# A Minibinder Against the Loops of a DUF6438 Domain

The surface covered by this binder is made of loops, in which aromatic rings, prolines and isoleucines lie among exposed backbone groups and an acidic side chain. It belongs to a DUF6438 domain-containing protein from Bacteroidota. All structures and outcomes described here are computed predictions, untested by experiment.

Target sequence: MKALIILCGTLIFAACHSKKNINQTDVSTENIFFTIERTPCYGTCENYKLIIYTNGYCIYEGKNFVEKIGKYESVMDAGKIELIEKKATEINYFSLENSYNHPGITDIPATITELNVNGKNKKIENRYQAPQELKEFELFVEGIMNELPWKKCKE

Starting binder, a helical protein of 65 residues: QDELRKLFYKYYPEFLIENGPELYELFKKEHPDAKEKESSSEFRRYQRRYYFRYFREYFLEKLNQ

This is the structural model for those sequences.
């Protein structure tokens, strides 16, 4: 019986896409608006990844030390997406460095963000000594994420 | 032991932020080939082991306040 489920592996994202209320743009990387990831550390740091697609579909994956473990889906309305774009513009996100690291600072987590707006792409790894406004932006997006109605994806 | 492990995870990030940059310079001085292997997992293991020598004293000091 479980082998039949594995044989339907062509529907790898089916658990998060089984109720297709969103058009055909759902999970293509070409349609990602924003991602944020908290990486592991040597300790009990929250470890998760959020993907926000341009149509507002969201996938959250809780990996460790978070309340929600596993994959969840939600929908973010266009107004919240516009707020994220506005905040990114206000902090000049695309003008920041690509990396805020130091080789002597290891074993603590990074926050990795990636933004796609109007054909521009930028990915930032923030572990050490990033501008305060970048940290505030990360927390702003997390605040919105935490208010969304999350539903666990079917296996 | 759960209490001691929690204190370890509390103080180790603080130790890294306070001391990591300076300890890295000392580590490079004692390991002159370090730049060539900077990104390898073996290099990171040696770096962490080196840092633990100094963290042990730092941690004991925090526990004995």
């Amino acid at each position: 019986m479980k082998a039949l489920i594995i044989l339907c592996g062509t529907l790898i994202f089916a658990a998060c896409h089984s109720k297709k209320n969103i058009n055909q743009t759902d999970v293509s990387t070409e349609n990602i608006f924003f991602t944020i990831e908290r990486t592991p550390c040597y300790g009990t740091c929250e470890n998760y990844k959020l993907i926000i697609y341009t149509n507002g579909y969201c996938i959250y994956e809780g990996k460790n030390f978070v309340e929600k473990i596993g994959k969840y889906e939600s929908v973010m309305d266009a107004g919240k997406i516009e707020l994220i774009e506005k905040k990114a513009t206000e902090i000049n996100y695309f003008s920041l460095e690509n990396s805020y690291n130091h080789p002597g600072i290891t074993d603590i987590p990074a926050t990795i963000t990636e933004l796609n707006v109007n054909g521009k792409n930028k990915k930032i790894e923030n572990r050490y000594q990033a501008p305060q406004e970048l940290k505030e932006f990360e927390l702003f997006v997390e605040g919105i994420m935490n208010e969304l109605p999350w539903k666990k994806c079917k296996e | 032991q759960d209490e001691l492990r929690k204190l370890f995870y509390k103080y180790y990030p603080e130790f890294l932020i306070e001391n990591g940059p300076e300890l890295y310079e000392l580590f490079k001085k004692e390991h002159p080939d370090a730049k060539e292997k900077e990104s390898s997992s073996e290099f990171r293991r040696y770096q962490r082991r080196y840092y633990f020598r100094y963290f042990r004293e730092y941690f004991l000091e925090k526990l004995n306040q």

The site comprises target residues C41 to C45, H102 to P109, and Y128. The binder meets it with its first and third helices. Each mutant is made from, and compared with, the best design so far, called the template.

## F8W

With F8W introduced, the predicted affinity falls. Binder F8, in the first helix, rests against target Y42, and tryptophan does the same. The larger ring finds no new partner, and the contacts do not explain the loss.

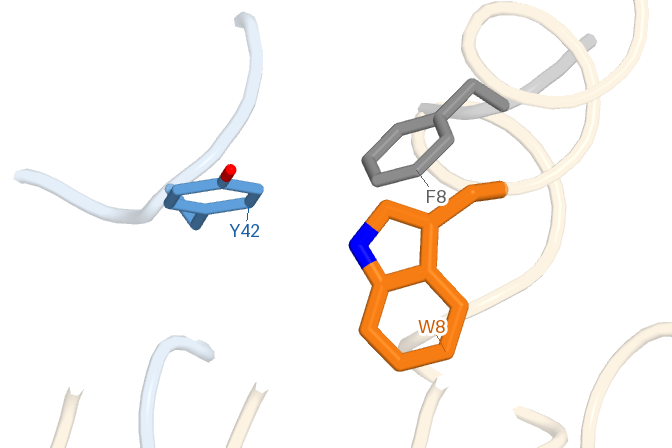
F8W beside target Y42, with the old side chain in gray, the new one in orange and target residues in blue. Only one of the repeated predictions is pictured each time, with dashes for its possible hydrogen bonds; a bond that most other predictions lack is treated as absent in the text.

## Y51E

The computed effect of Y51E on binding is a reduction. In the third helix, binder Y51 covers target G104 and hydrogen-bonds to its backbone. The mutant cannot be placed reliably on the target. Glycine leaves the backbone accessible to a flat ring, and a shorter, charged glutamate is probably a poor substitute. The starting design remains the template.

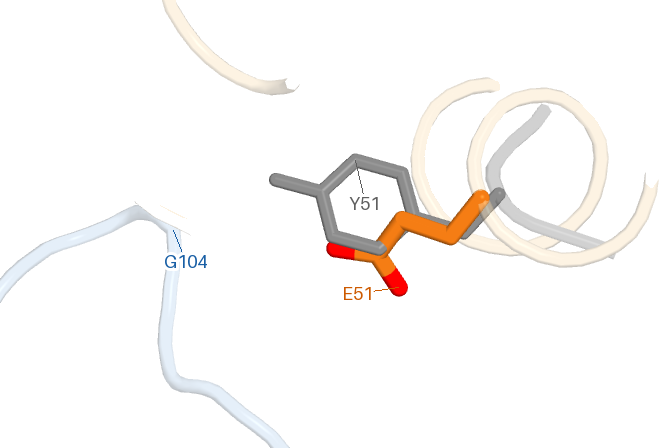
Y51E and target G104.

## Q47R

When Q47R is put into the binder, predicted affinity rises sharply. Q47, in the third helix, hydrogen-bonds to the backbone of target P103. Arginine keeps that bond, lies along G104 and adds a hydrogen bond to T106. Its reach and multiple donor groups seem well suited to spanning this loop.

Elsewhere, binder P21 gains contact with target Y128 and binder Y24 with target H102, while binder L16 leaves target D107. Q47R is carried forward.

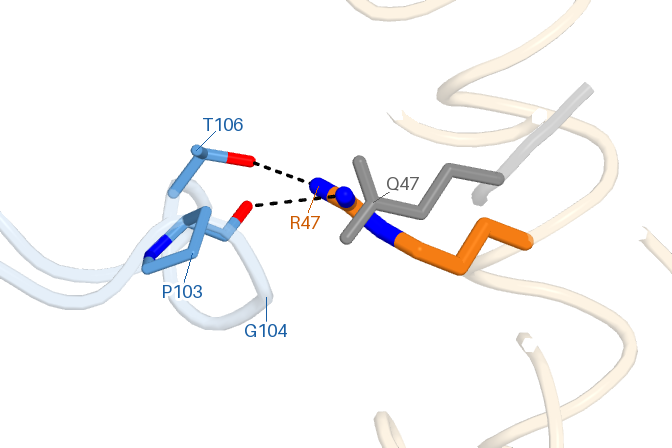
Q47R with target P103, G104 and T106.

## K28I/R44L

For K28I/R44L, modelled binding is stronger. Binder K28, in the first helix, has no lasting contact with the target, and R44, in the third, now only grazes target T106. Neither replacement engages the target. Exchanging positive charges for hydrophobic groups may help the binder's own packing, but the contacts offer no explanation and neither edit can be credited alone. Both enter the template.

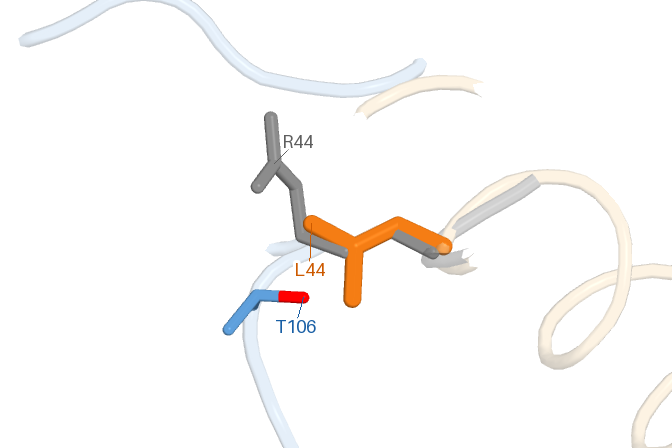
R44L near target T106.

## F8D/R47H

F8D/R47H is predicted to be strongly unfavorable for binding. The edits remove the binder's phenyl ring from target Y42 and its arginine from P103, G104 and T106, and no dependable complex emerges. Histidine is probably too short to span that loop, and aspartate offers little surface to a tyrosine ring. Their separate costs are unknown.

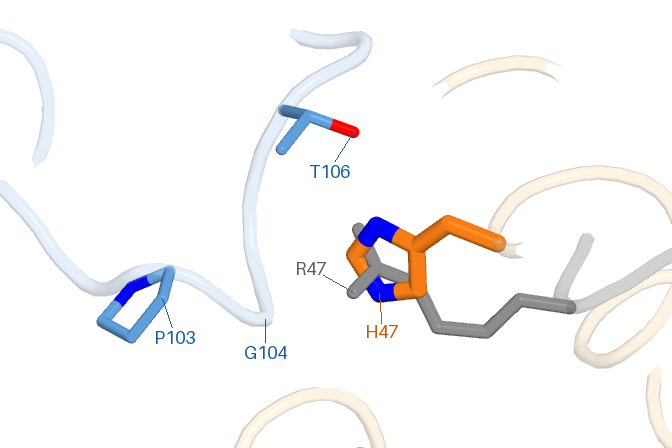
R47H with target P103, G104 and T106.

## L7K

With L7K introduced, computed affinity holds about steady. Neither leucine nor lysine at this first-helix position engages the target, which probably explains why a new charge is tolerated. The template keeps leucine.

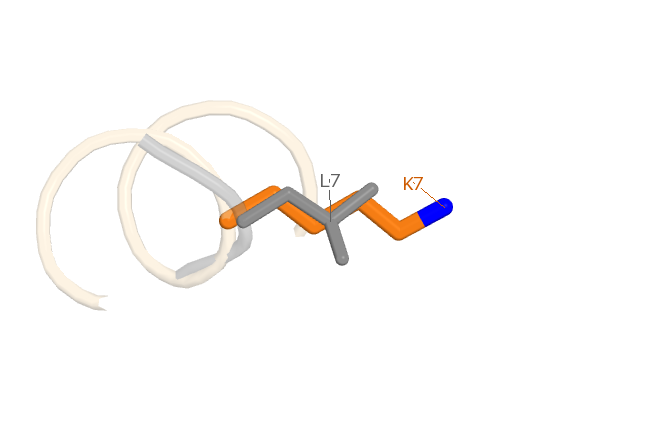
L7K, with no target residue near enough to draw.

## F8R

The effect of F8R, judged against the template, is a reduction in predicted binding. Arginine can stack against aromatic rings, but here it fails to maintain the contact that binder F8 makes with target Y42. Since tryptophan keeps that contact and also fares worse, touching Y42 cannot be the whole explanation for the preference for phenylalanine.

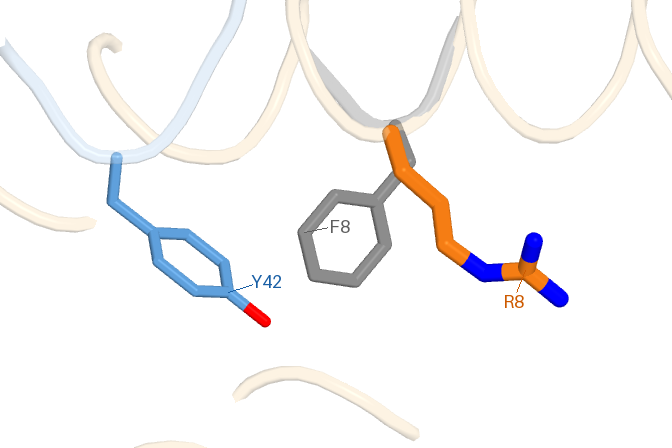
F8R beside target Y42.

## I17F

When the binder carries I17F, its modelled affinity falls. I17, in the first helix, brushes target I108 and Y128, whereas phenylalanine settles against Y128.

The rest of the helix rearranges its contacts. Binder Y9 trades packing against target T44 for a backbone hydrogen bond to it, and binder P13 and L16 reach target C45 and D107, respectively. However, binder F8 loses target Y42, and binder Y12 no longer presses against D107. The ring may gain its contact by shifting the helix into a poorer fit.

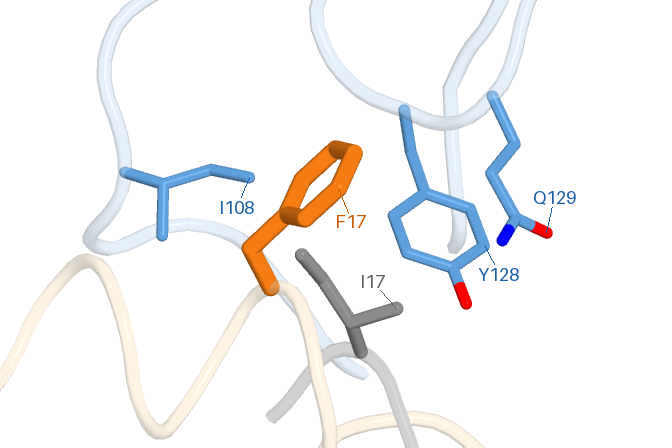
I17F with target I108, Y128 and Q129.

## P21V/S39G

For P21V/S39G, predicted binding is weaker. Binder P21, in the first helix, nestles among target H102, I105 and Y128, and valine misses I105. Position 39, in a binder loop, stays clear of the target as either serine or glycine.

Binder L16 gains contact with target D107 and R47 forms a salt bridge to it, while binder Y12 and P13 lose their packing against target D107 and I108, respectively. Altered packing or a more flexible loop could be responsible.

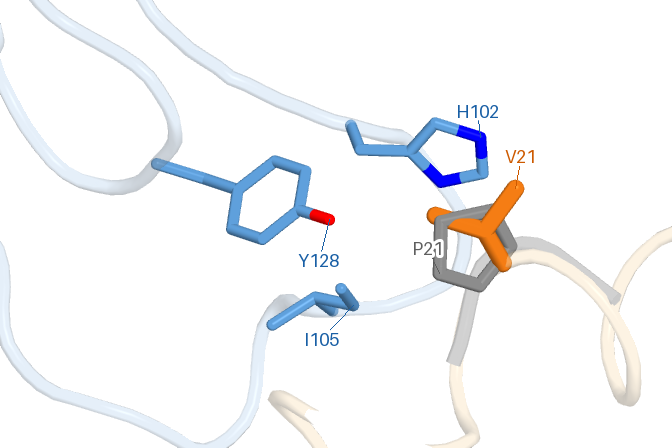
P21V with target H102, I105 and Y128.

## P13I/L16F

P13I/L16F is highly unfavorable for computed binding. Both positions lie in the first helix, where P13 touches target I108 and L16 skims I105, D107 and I108. The new isoleucine reaches I108 and P109, while the phenylalanine and binder Y12 also meet I108.

In exchange, binder F8 and Y9 lose target Y42, and binder R47 loses its bond to the target P103 backbone. Added bulk around I108 appears to pull the binder off its other supports.

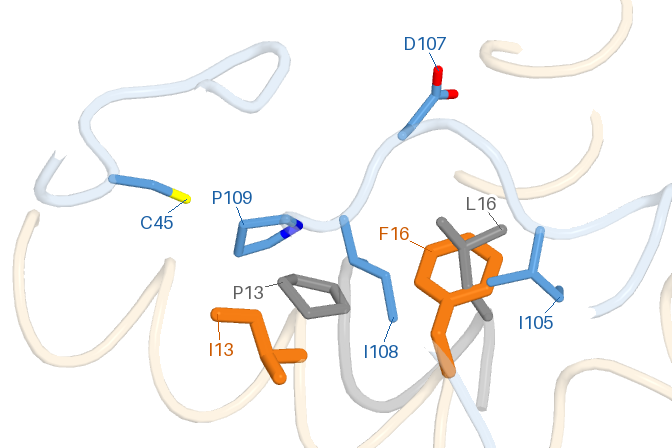
P13I/L16F with target C45, I105, D107, I108 and P109.

## Y9V/Y24I

With Y9V/Y24I introduced, predicted affinity drops steeply. These first-helix tyrosines cover different target loops: Y9 lies across Y42, G43 and T44, and Y24 across H102, P103 and G104. Without them, the binder has no well-defined position on the target. Short, branched hydrocarbon side chains can neither cover as much surface nor form hydrogen bonds, though either edit could dominate the loss.

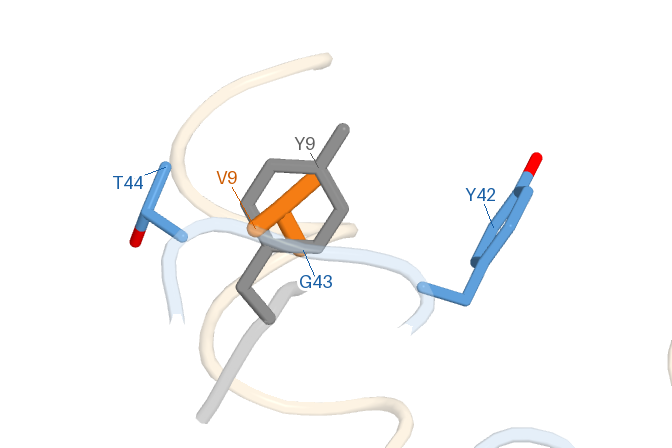
Y9V with target Y42, G43 and T44.

## Y9N

The modelled effect of Y9N on binding is roughly neutral. Asparagine replaces the tyrosine's broad contact with target Y42, G43 and T44 by a hydrogen bond to T44, and binder P21 slips away from target Y128. The polar bond may compensate for the lost packing, so a ring appears dispensable here. The template retains Y9.

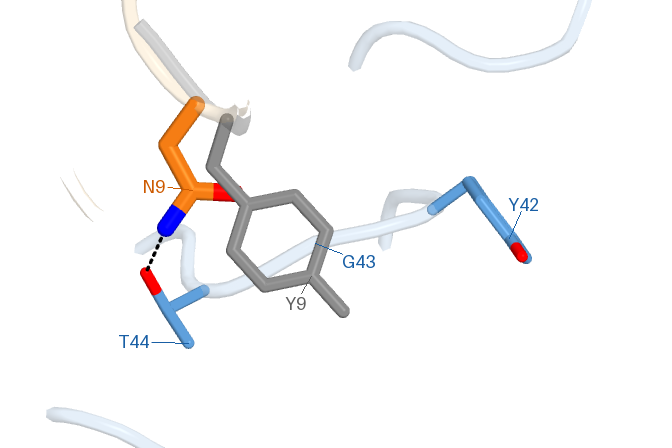
Y9N with target Y42, G43 and T44.

## S41P

When S41P is put into the binder, predicted affinity is about unchanged. Neither side chain engages the target. Position 41 lies at the start of the third helix, where proline is usually easy to accommodate. The edit is not carried forward.

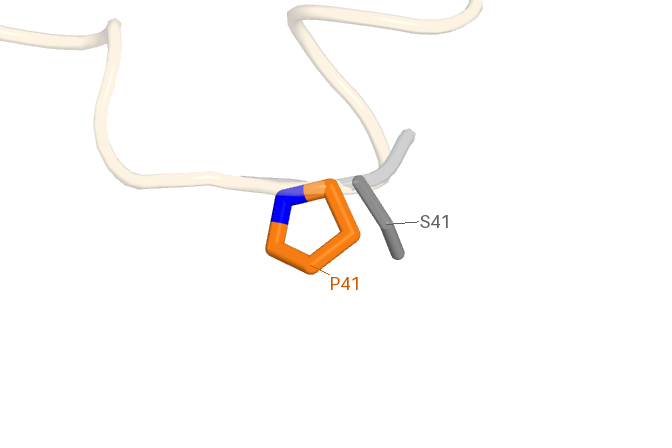
S41P, with no target residue within drawing range.

## Y24S

For Y24S, computed binding is much weaker. Binder Y24 spreads over target H102, P103 and G104, whereas serine only just reaches G104. A hydroxyl alone apparently cannot replace a ring lying against histidine and proline. This suggests that losing Y24 also contributes to the outcome of Y9V/Y24I.

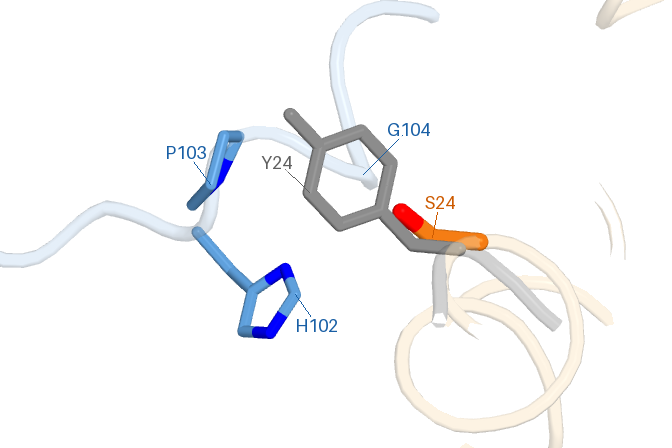
Y24S with target H102, P103 and G104.

## L16F

L16F alone is predicted to be very unfavorable for binding. Binder L16 makes only glancing contact with target I105, D107 and I108, yet with phenylalanine the binder's placement becomes uncertain. A lightly touching side chain need not have room to grow, and the rigid ring probably crowds this loop. It could also account for the loss with P13I/L16F, leaving the effect of P13I unresolved.

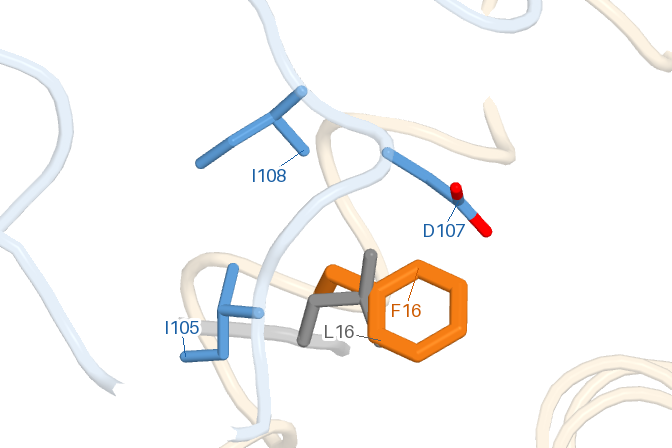
L16F with target I105, D107 and I108.

## E38H

With E38H introduced, modelled affinity falls sharply. Binder E38, in the second helix, grazes target P103, and histidine makes no lasting contact.

Binder Y9 gains a hydrogen bond to the target G43 backbone, L16 meets target I105, and R47 forms a salt bridge with target D107. Meanwhile, binder P13 loses target I108 and binder F52 loses target Y42. These exchanges do not readily explain so large a loss. The glutamate may help organize the binder itself.

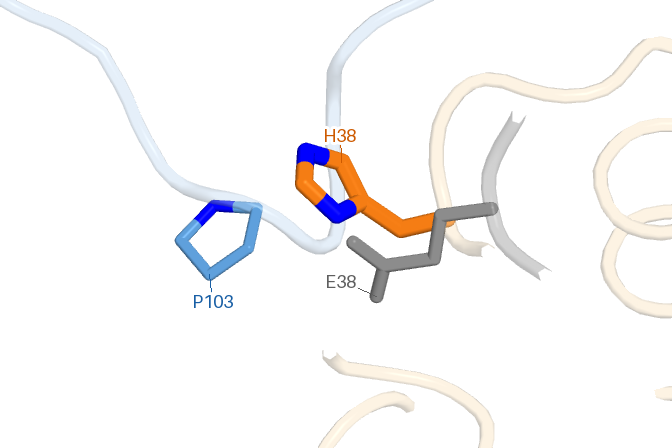
E38H near target P103.

## P21N/E38D

The effect of P21N/E38D is a large reduction in predicted binding. Asparagine hydrogen-bonds to target H102 but gives up the proline's packing among H102, I105 and Y128. The shorter aspartate loses the glutamate's faint contact with target P103.

Binder L16 gains target D107, but binder F8, Y9 and P13 part from target Y42, T44 and I108, respectively. A polar amide may suit the largely nonpolar site poorly. However, E38H shows that editing position 38 can be costly by itself, so the cause is unresolved.

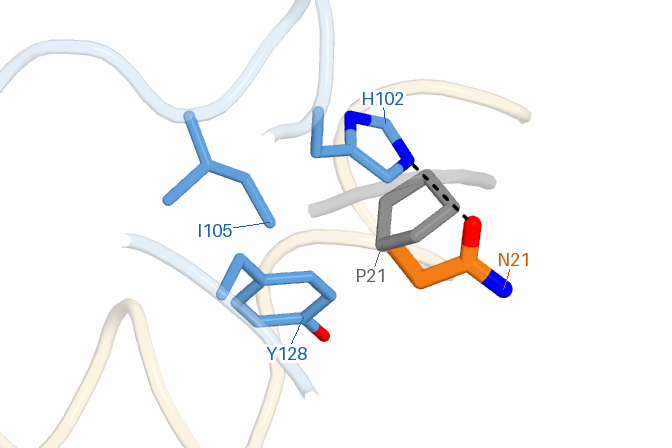
P21N with target H102, I105 and Y128.

## P13H

When P13H is put into the binder, predicted affinity rises. Histidine preserves the proline's contact with target I108, reaches C41 and hydrogen-bonds to the backbone of Y42. Its ring thus links both main target loops, supplying a polar group that proline lacks. This probably outweighs the accompanying loss of contact between binder F8 and target Y42. P13H joins the template.

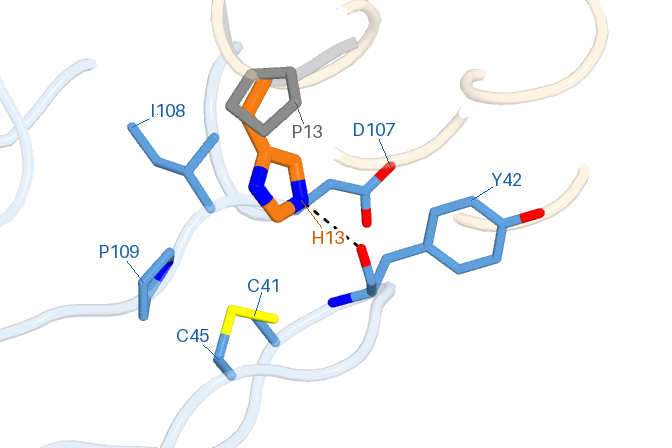
P13H with target C41, Y42, C45, D107, I108 and P109.

## P21V

For P21V alone, computed binding is about steady. Valine again keeps target H102 and Y128 and misses I105, so a compact nonpolar substitute seems adequate. This casts suspicion on S39G in the earlier pair, although the template has since changed. P21 is retained.

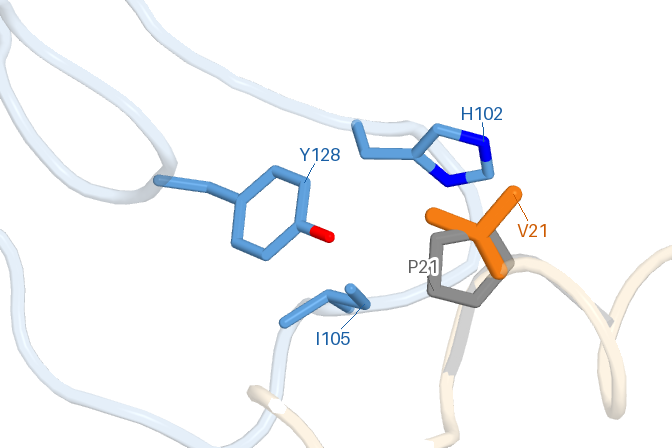
P21V with target H102, I105 and Y128.

## What the target wants from a binder

The best design carries P13H/K28I/R44L/Q47R. It is predicted to bind far better than the starting design, through a confidently modelled interface.

Final sequence: QDELRKLFYKYYHEFLIENGPELYELFIKEHPDAKEKESSSEFLRYRRRYYFRYFREYFLEKLNQ

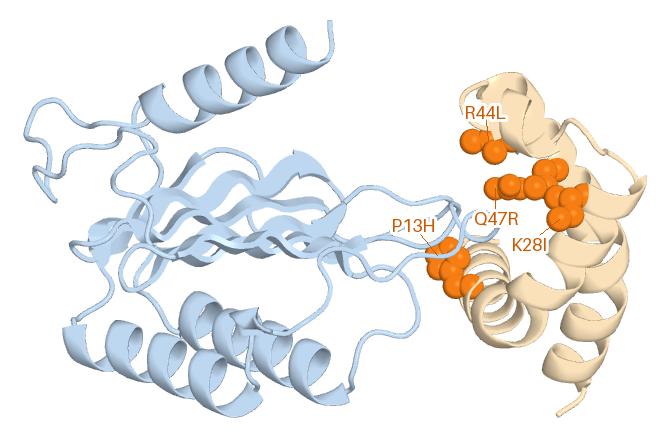
The final complex, with the target in pale blue, the binder in pale orange and the changed side chains as orange spheres.

The predictions favor side chains that combine packing with hydrogen bonds to exposed target backbone. Binder position 47 is best served by a long arginine spanning target P103 to T106, and position 13 by a histidine between the loops. Tyrosines at binder positions 24 and 51 suit the stretch around target G104. Position 21 accepts compact proline or valine, and position 9 either tyrosine or a hydrogen-bonding asparagine.

Binder Y12, R48 and F52 surround target Y42, with Y12 hydrogen-bonding to target D107 and R48 forming a salt bridge to it. These residues are never edited, so their importance is inferred from contacts alone.

The predictions disfavor phenylalanine at binder positions 16 and 17, serine at 24 and glutamate at 51. They also favor keeping F8 and E38, and including the I28/L44 pair, although these make little or no contact with the target in the later models. A new contact is most promising when it leaves the binder seated on both loops.